The binder covered a surface of a bacterial VOC family protein made up of exposed strand residues, a neighbouring helix and several loops. The design was an 84-residue minibinder that met this surface mainly through its third and fourth helices. All structures and outcomes here came from computer predictions, not measurements.

Target sequence: MAVKPIPEGYPQVSPYLIVPDVPRLIDFLTQAFGATEIQRHEDSAGAVAHAEVRIGDSVIMMGGTTDQWPPFPGAVYVYVEDVDAAYRRALETGATSLNEPADQFYGDRCAGVKDTNGNMWFIGTRIEDLSKEEMARRNKVEMEKRAQAAAKAAPPAT

Starting binder: SEREKLEEALKAAKEALKKLEEGKEEEARAIAKAIIESLEKTLGPDDRLYKFFKYNVERRGKNNKWLFRQILKNFITEVKFRLR

This is the structural model for those sequences.
């Protein structure tokens, strides 16, 4: 059989996170999202040089920092069945809160956490399917709110 | 054949999930143990499907029913990809 360019079980695009503490990242993903290890490569010193975990139909890849590959915090959005439960599990593993679970204008209930390696995780549960017309209407209202808030605050740095 | 054993493991994993939903965790874990034993014989001790399922069940999910359920769901996905 010929080599498959896109291996079975891998989506075409997977996040690759470069972190100082790969075992700690695996622990976080396992406890918060039910990730399961599917690949692990250790270097000659026994440190985890590369790992991969499965979350549903998705794969997250990761590697340890080196002099040539410094840590570069990522941001990932994860859909889960119950954002309130996932948020609590994330905090129990040592992540810090960025945003408590709350309903958003676009139909998701959303929370945010930062793991101990510095990556940001936005966690969502779709709670409302919006029509194209309703989404447009809500988006217009939200943009007006943000414009008003920005007018009262200093402009963001460039 | 290897394909036949993988199809059996897939069915067994789905049954383990059903037992777990019925509150029969002990039965679900017995099924998972049987899957691990079958995969070791069929695929060998170095095969990643075997190694990581065993590790996930026996280490990560040992005393965590919620995580054990996720392990079973992800394993079903892995086996389906292996069978393609």

## Variant 1: F52D, N74D

With F52D and N74D, the binder scored far below the starting design. Its Phe52 had lain across target Glu37, Ile38, Gln39 and Arg40, while its Asn74 had hydrogen-bonded to target Thr36 and the backbone of Gly34, Arg54 and Gly56. Aspartate offers neither a broad ring nor an amide donor, which may explain why no reliable pose emerged.

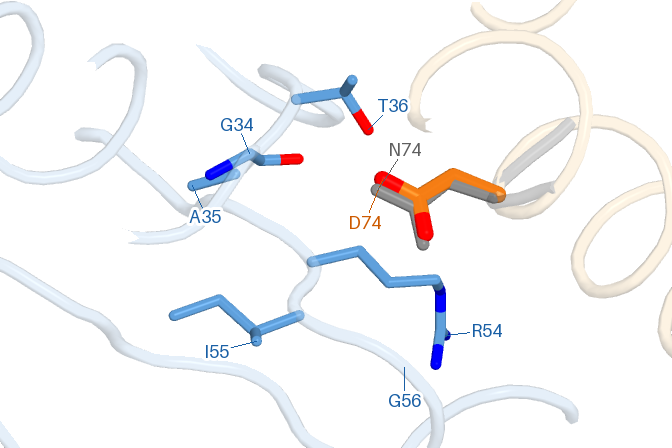
N74D, laid onto the earlier pose, near target Gly34, Thr36, Arg54 and Gly56, with the old side chain gray, the new one orange and the target blue. These views use one predicted model apiece and draw its polar contacts as dashes; the text goes by what most predictions agree on, which may be fewer bonds.

## Variant 2: R48E, E78L

R48E and E78L made the modelled interaction much weaker. Binder Arg48 had rested on target Gln39, and binder Glu78 had formed a salt bridge with target Arg54. Reversing one charge and removing the other may have spoiled the electrostatic match, though the pose was too uncertain to tell.

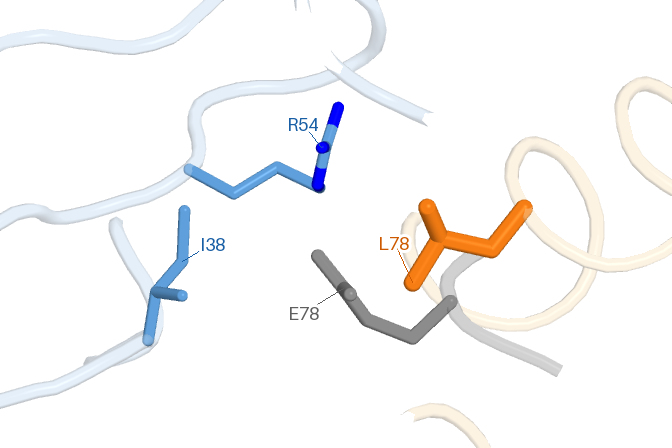
E78L beside target Ile38 and Arg54.

## Variant 3: F52L, R60V, F81N

Combining F52L, R60V and F81N ranked far worse. The binder gave up the ring at 52, Arg60's salt bridges to target Asp27 and Glu37, and the ring at 81 that had touched target Glu8, Gly9 and Arg54. The model could not place it confidently, and no swap could be singled out.

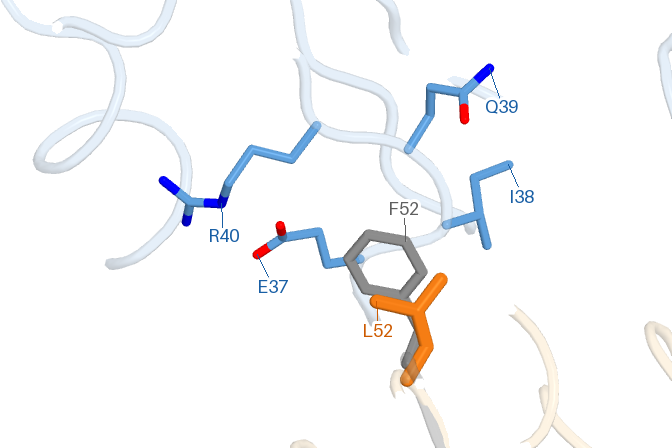
F52L beside target Glu37, Ile38, Gln39 and Arg40.

## Variant 4: R48S, F52W, F81T

A binder carrying R48S, F52W and F81T was much less likely to bind, by the model. Serine and threonine shortened side chains that had reached target Gln39 and Gly9, respectively. Tryptophan kept position 52 aromatic but added bulk, and without a dependable pose its fit remained unknown.

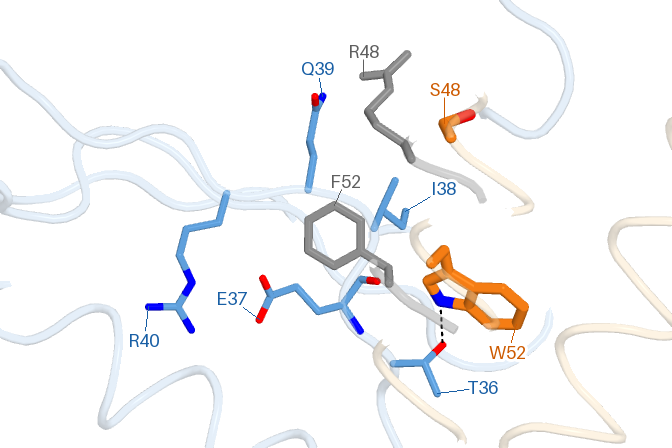
F52W and R48S along the target stretch from Thr36 to Arg40.

## Variant 5: L67P, I71V

The swaps L67P and I71V were predicted to destabilize the complex greatly. Binder Leu67 had sat against target Thr30 and Gly34, and binder Ile71 against target Thr36. No convincing pose formed. Proline lacks the backbone NH that helices rely on, so it may have distorted the fourth helix, while valine shortened the reach toward the target.

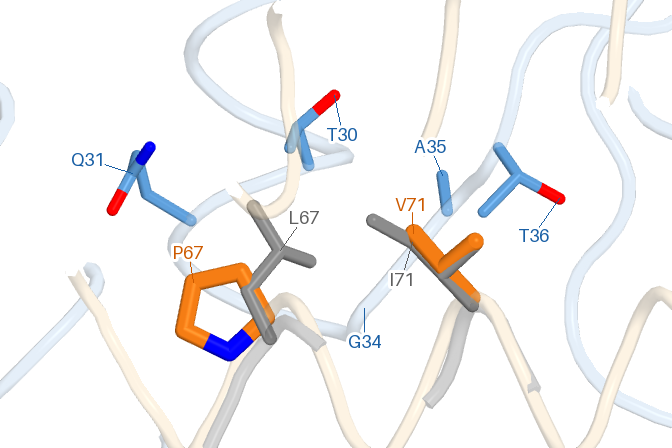
L67P and I71V near target Thr30, Gly34 and Thr36.

## Variant 6: L49I, W66F

L49I with W66F ranked worse than the starting design, still the running best. Binder position 49 had no consistent target contact either way, and Phe66 met target Phe33, Gly34 and Arg89 as tryptophan had. Binder Arg69 gained a salt bridge to target Glu81, but binder Phe52 and Tyr55 lost touch with target Arg40 and Glu37, respectively, hinting at a shifted fit.

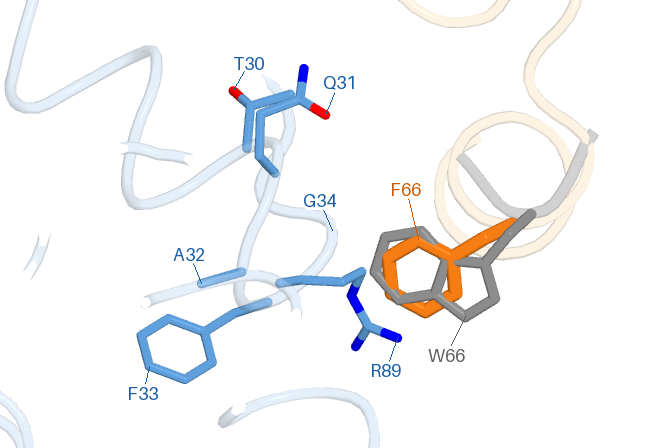
W66F near target Phe33, Gly34 and Arg89.

## Variant 7: Y55F, L67I, F81M

Y55F, L67I and F81M strengthened the modelled interaction, and this variant became the running best. Binder Phe55 still leaned on target Glu37, suggesting that this contact needed no hydroxyl. Binder Ile67 kept target Thr30 but left Gly34, and the flexible Met81 kept target Gly9 but left Glu8 and Arg54. These reduced contacts did not explain the gain.

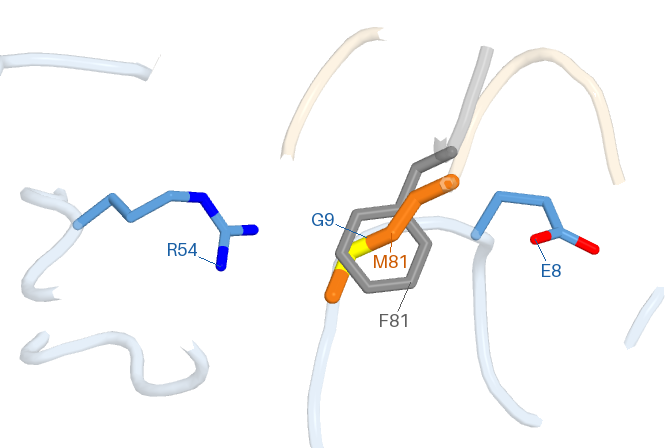
F81M near target Glu8, Gly9 and Arg54.

## Variant 8: F52K, R84K

After F52K and R84K, the design scored far below the running best. Binder Arg84 had only grazed target Lys4 and Glu8, so the ring at 52 was the likelier loss. Lysine would also bring positive charge near target Arg40, but no trustworthy pose was available to confirm this.

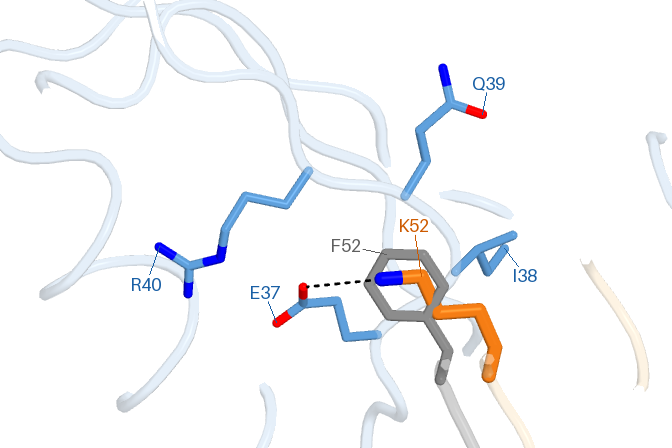
F52K beside target Glu37, Ile38, Gln39 and Arg40.

## Variant 9: D47S, E78Q

D47S and E78Q were predicted to stabilize the complex, and both were carried forward. Binder Gln78 stayed against target Arg54 without the salt bridge, while loop position 47 made no lasting target contact before or after. Binder Arg48 gained a salt bridge to target Glu52, and binder Thr77 moved from target Arg54 to Gly56 and Asp57. Removing the negative charge beside Arg48 may have freed it, though neither swap was tested alone.

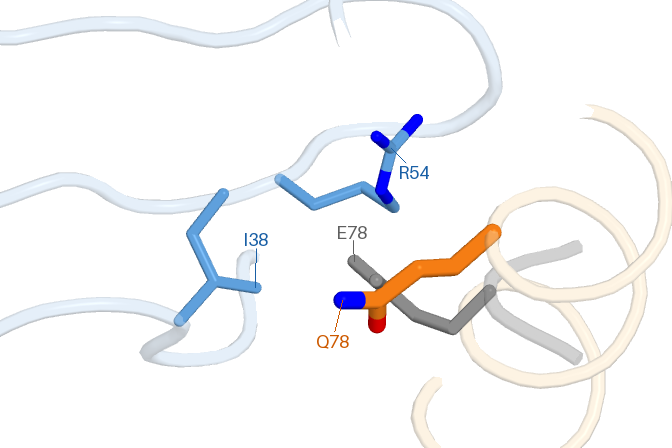
E78Q beside target Ile38 and Arg54.

## Variant 10: F55Y, W66F, M81D

The modelled interaction got weaker with F55Y, W66F and M81D. Both new rings kept their predecessors' partners, but binder Asp81 lost methionine's contact with target Asp57, perhaps through charge repulsion. The recent gains at binder Arg48 and Thr77 vanished, although binder Arg60 now touched target Thr30 and binder Arg69 paired with target Glu81.

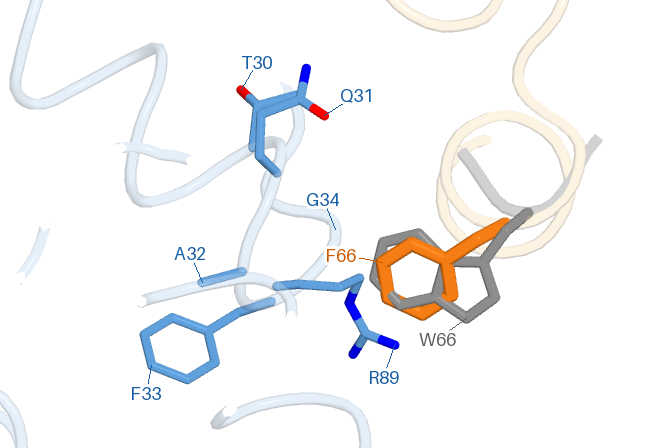
W66F near target Phe33, Gly34 and Arg89.

## Variant 11: F52N, R60H

F52N together with R60H ranked far worse. Binder Asn52 reached only Ile38 of the target strand that phenylalanine had covered. Binder His60 hydrogen-bonded to target Glu37 but replaced neither of arginine's salt bridges, and binder Arg48 lost target Gln39 and Glu52. The third helix seemed to have lost much of its hold.

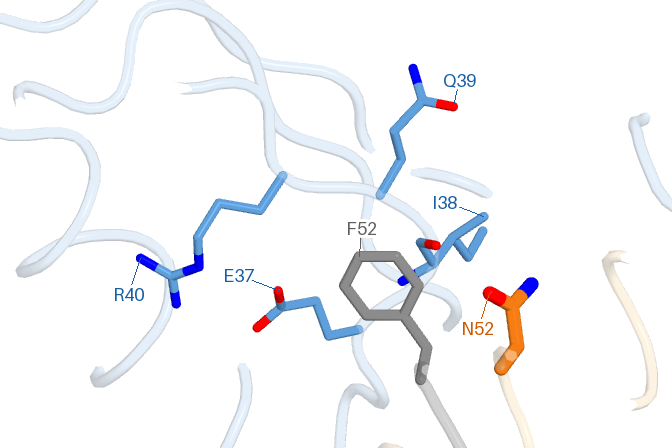
F52N beside target Glu37, Ile38, Gln39 and Arg40.

## Variant 12: F52N, Q78E

Pairing F52N with Q78E left the binder less likely to bind, by the model. Binder Glu78 restored the salt bridge to target Arg54, and binder Asn52 touched target Ile38 and hydrogen-bonded to its backbone. These polar contacts apparently could not make up for the ring, and binder Arg48 came away from target Tyr10, Gln39 and Glu52.

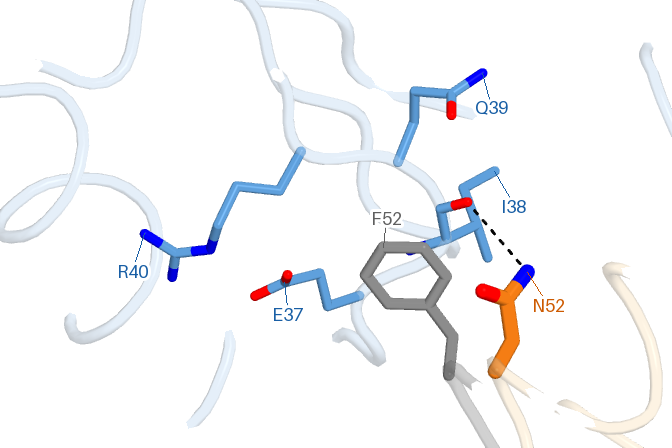
F52N near target Ile38 and its neighbours Glu37, Gln39 and Arg40.

## Variant 13: I67Y, Q78R

I67Y and Q78R scored far below the running best. Binder Tyr67 spread from target Thr30 onto Gly34, Ala35 and Thr36, hydrogen-bonding to the Ala35 backbone. Yet binder Phe55 lost target Glu37, binder Trp66 lost target Phe33, and binder Arg48 traded its salt bridge for a hydrogen bond to target Gln39. The tyrosine may have crowded its neighbours, while binder Arg78, now touching target Ile38, set a like charge against target Arg54.

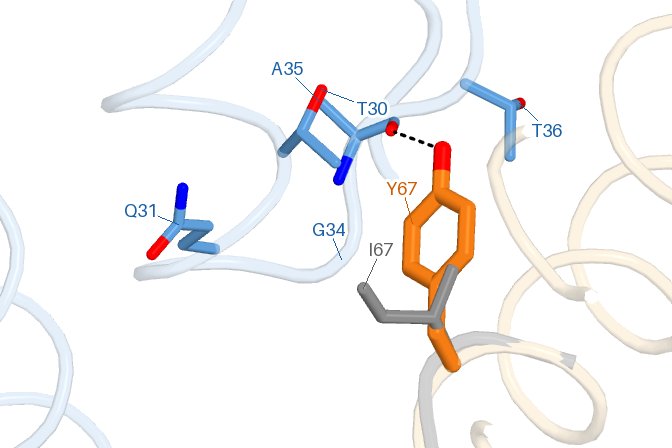
I67Y near target Thr30, Gly34, Ala35 and Thr36.

## Variant 14: F52L, R82E

The model predicted that F52L and R82E would strongly destabilize the complex. Binder Leu52 kept target Glu37 through Gln39 but fell short of Arg40. Binder Glu82 hardly reached target Glu8, where arginine had rested, plausibly because the acids repelled each other. Binder Gln78 gained a hydrogen bond to target Arg54, but the Arg48 salt bridge and Thr77 contacts disappeared.

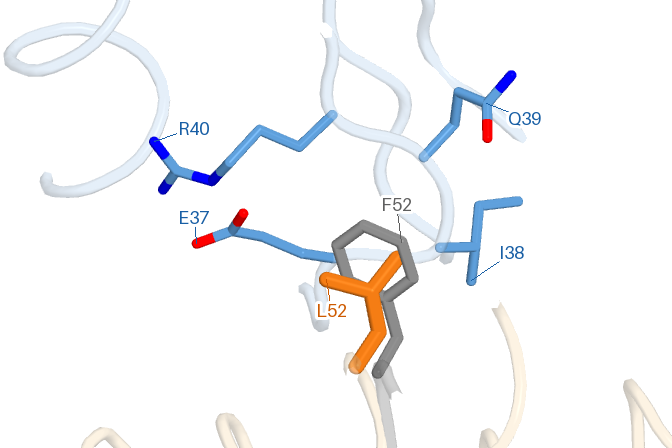
F52L beside target Glu37, Ile38, Gln39 and Arg40.

## Variant 15: Q70I, R82K

With Q70I and R82K, the modelled interaction became far weaker. Binder Gln70 had lain against target Gly34, and binder Arg82 against target Glu8. Lysine preserved the charge, so branched isoleucine may have fitted poorly against the glycine backbone, but the pose was too doubtful to say.

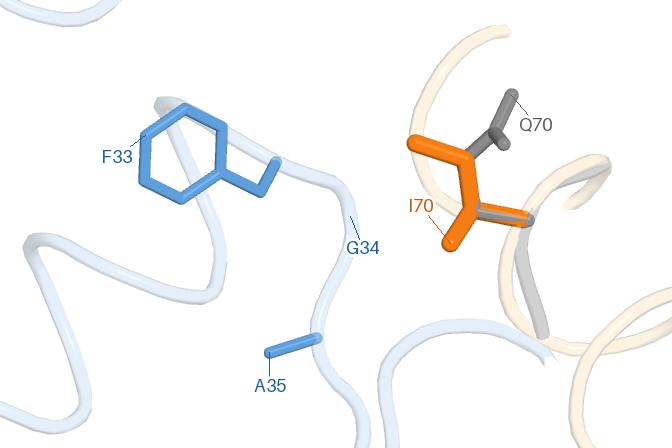
Q70I, laid onto the earlier pose, near target Phe33, Gly34 and Ala35.

## Variant 16: E7R, Q78E

E7R and Q78E ranked better, making this variant the running best. Binder Glu78 regained its salt bridge to target Arg54, while binder Arg48 lost its own to target Glu52. Position 7, in the binder's first helix, had no stable target contact either way. Because variant 9 had improved while making the opposite swap at 78, the restored bridge could not take sole credit.

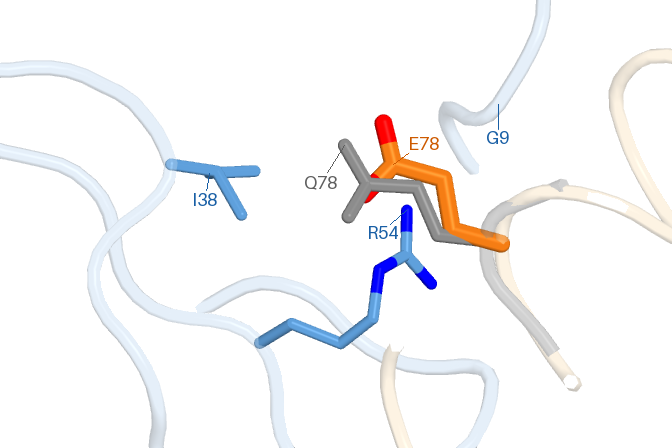
Q78E near target Gly9, Ile38 and Arg54.

## What the predictions favored

Variant 16 was the best overall. It carried E7R, D47S, Y55F, L67I and F81M, had a confidently predicted interface, and ranked far better than the start.

Final binder: SEREKLREALKAAKEALKKLEEGKEEEARAIAKAIIESLEKTLGPDSRLYKFFKFNVERRGKNNKWIFRQILKNFITEVKMRLR

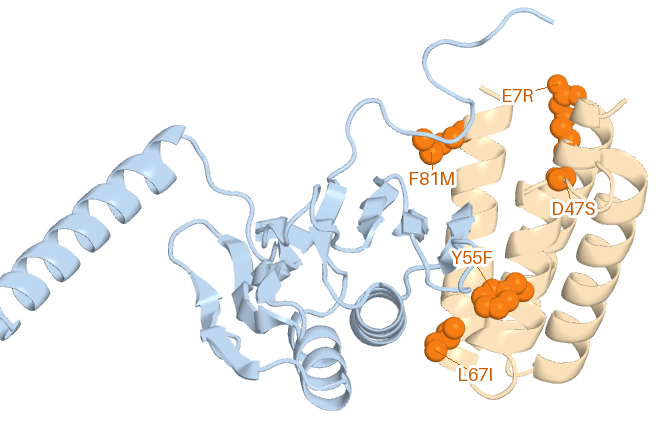
The final complex, with the target pale blue, the binder pale orange and side chains that differ from the start as orange spheres.

On the binder's third helix, the predictions favored phenylalanine at 52, spanning target Glu37 to Arg40. Every variant replacing it ranked worse, though each carried other swaps too. Around it, the best design kept Arg48 for hydrogen bonds to target Tyr10 and the Ile38 backbone, a ring at 55 and an amide at 56 for target Glu37, and Arg60 for target Asp27 and Glu37.

On the fourth helix, they favored tryptophan at 66, aliphatic side chains at 67, 71 and 81, glutamine at 70, and Asn74 with its backbone hydrogen bonds. Binder Lys73 and Arg82 complemented target Glu81 and Glu8, and either glutamate or glutamine at 78 suited target Arg54. The likely things to avoid were proline or a bulky ring at 67, acids at 74, 81 or 82, and a positive charge facing target Arg40 or Arg54 from positions 52 or 78.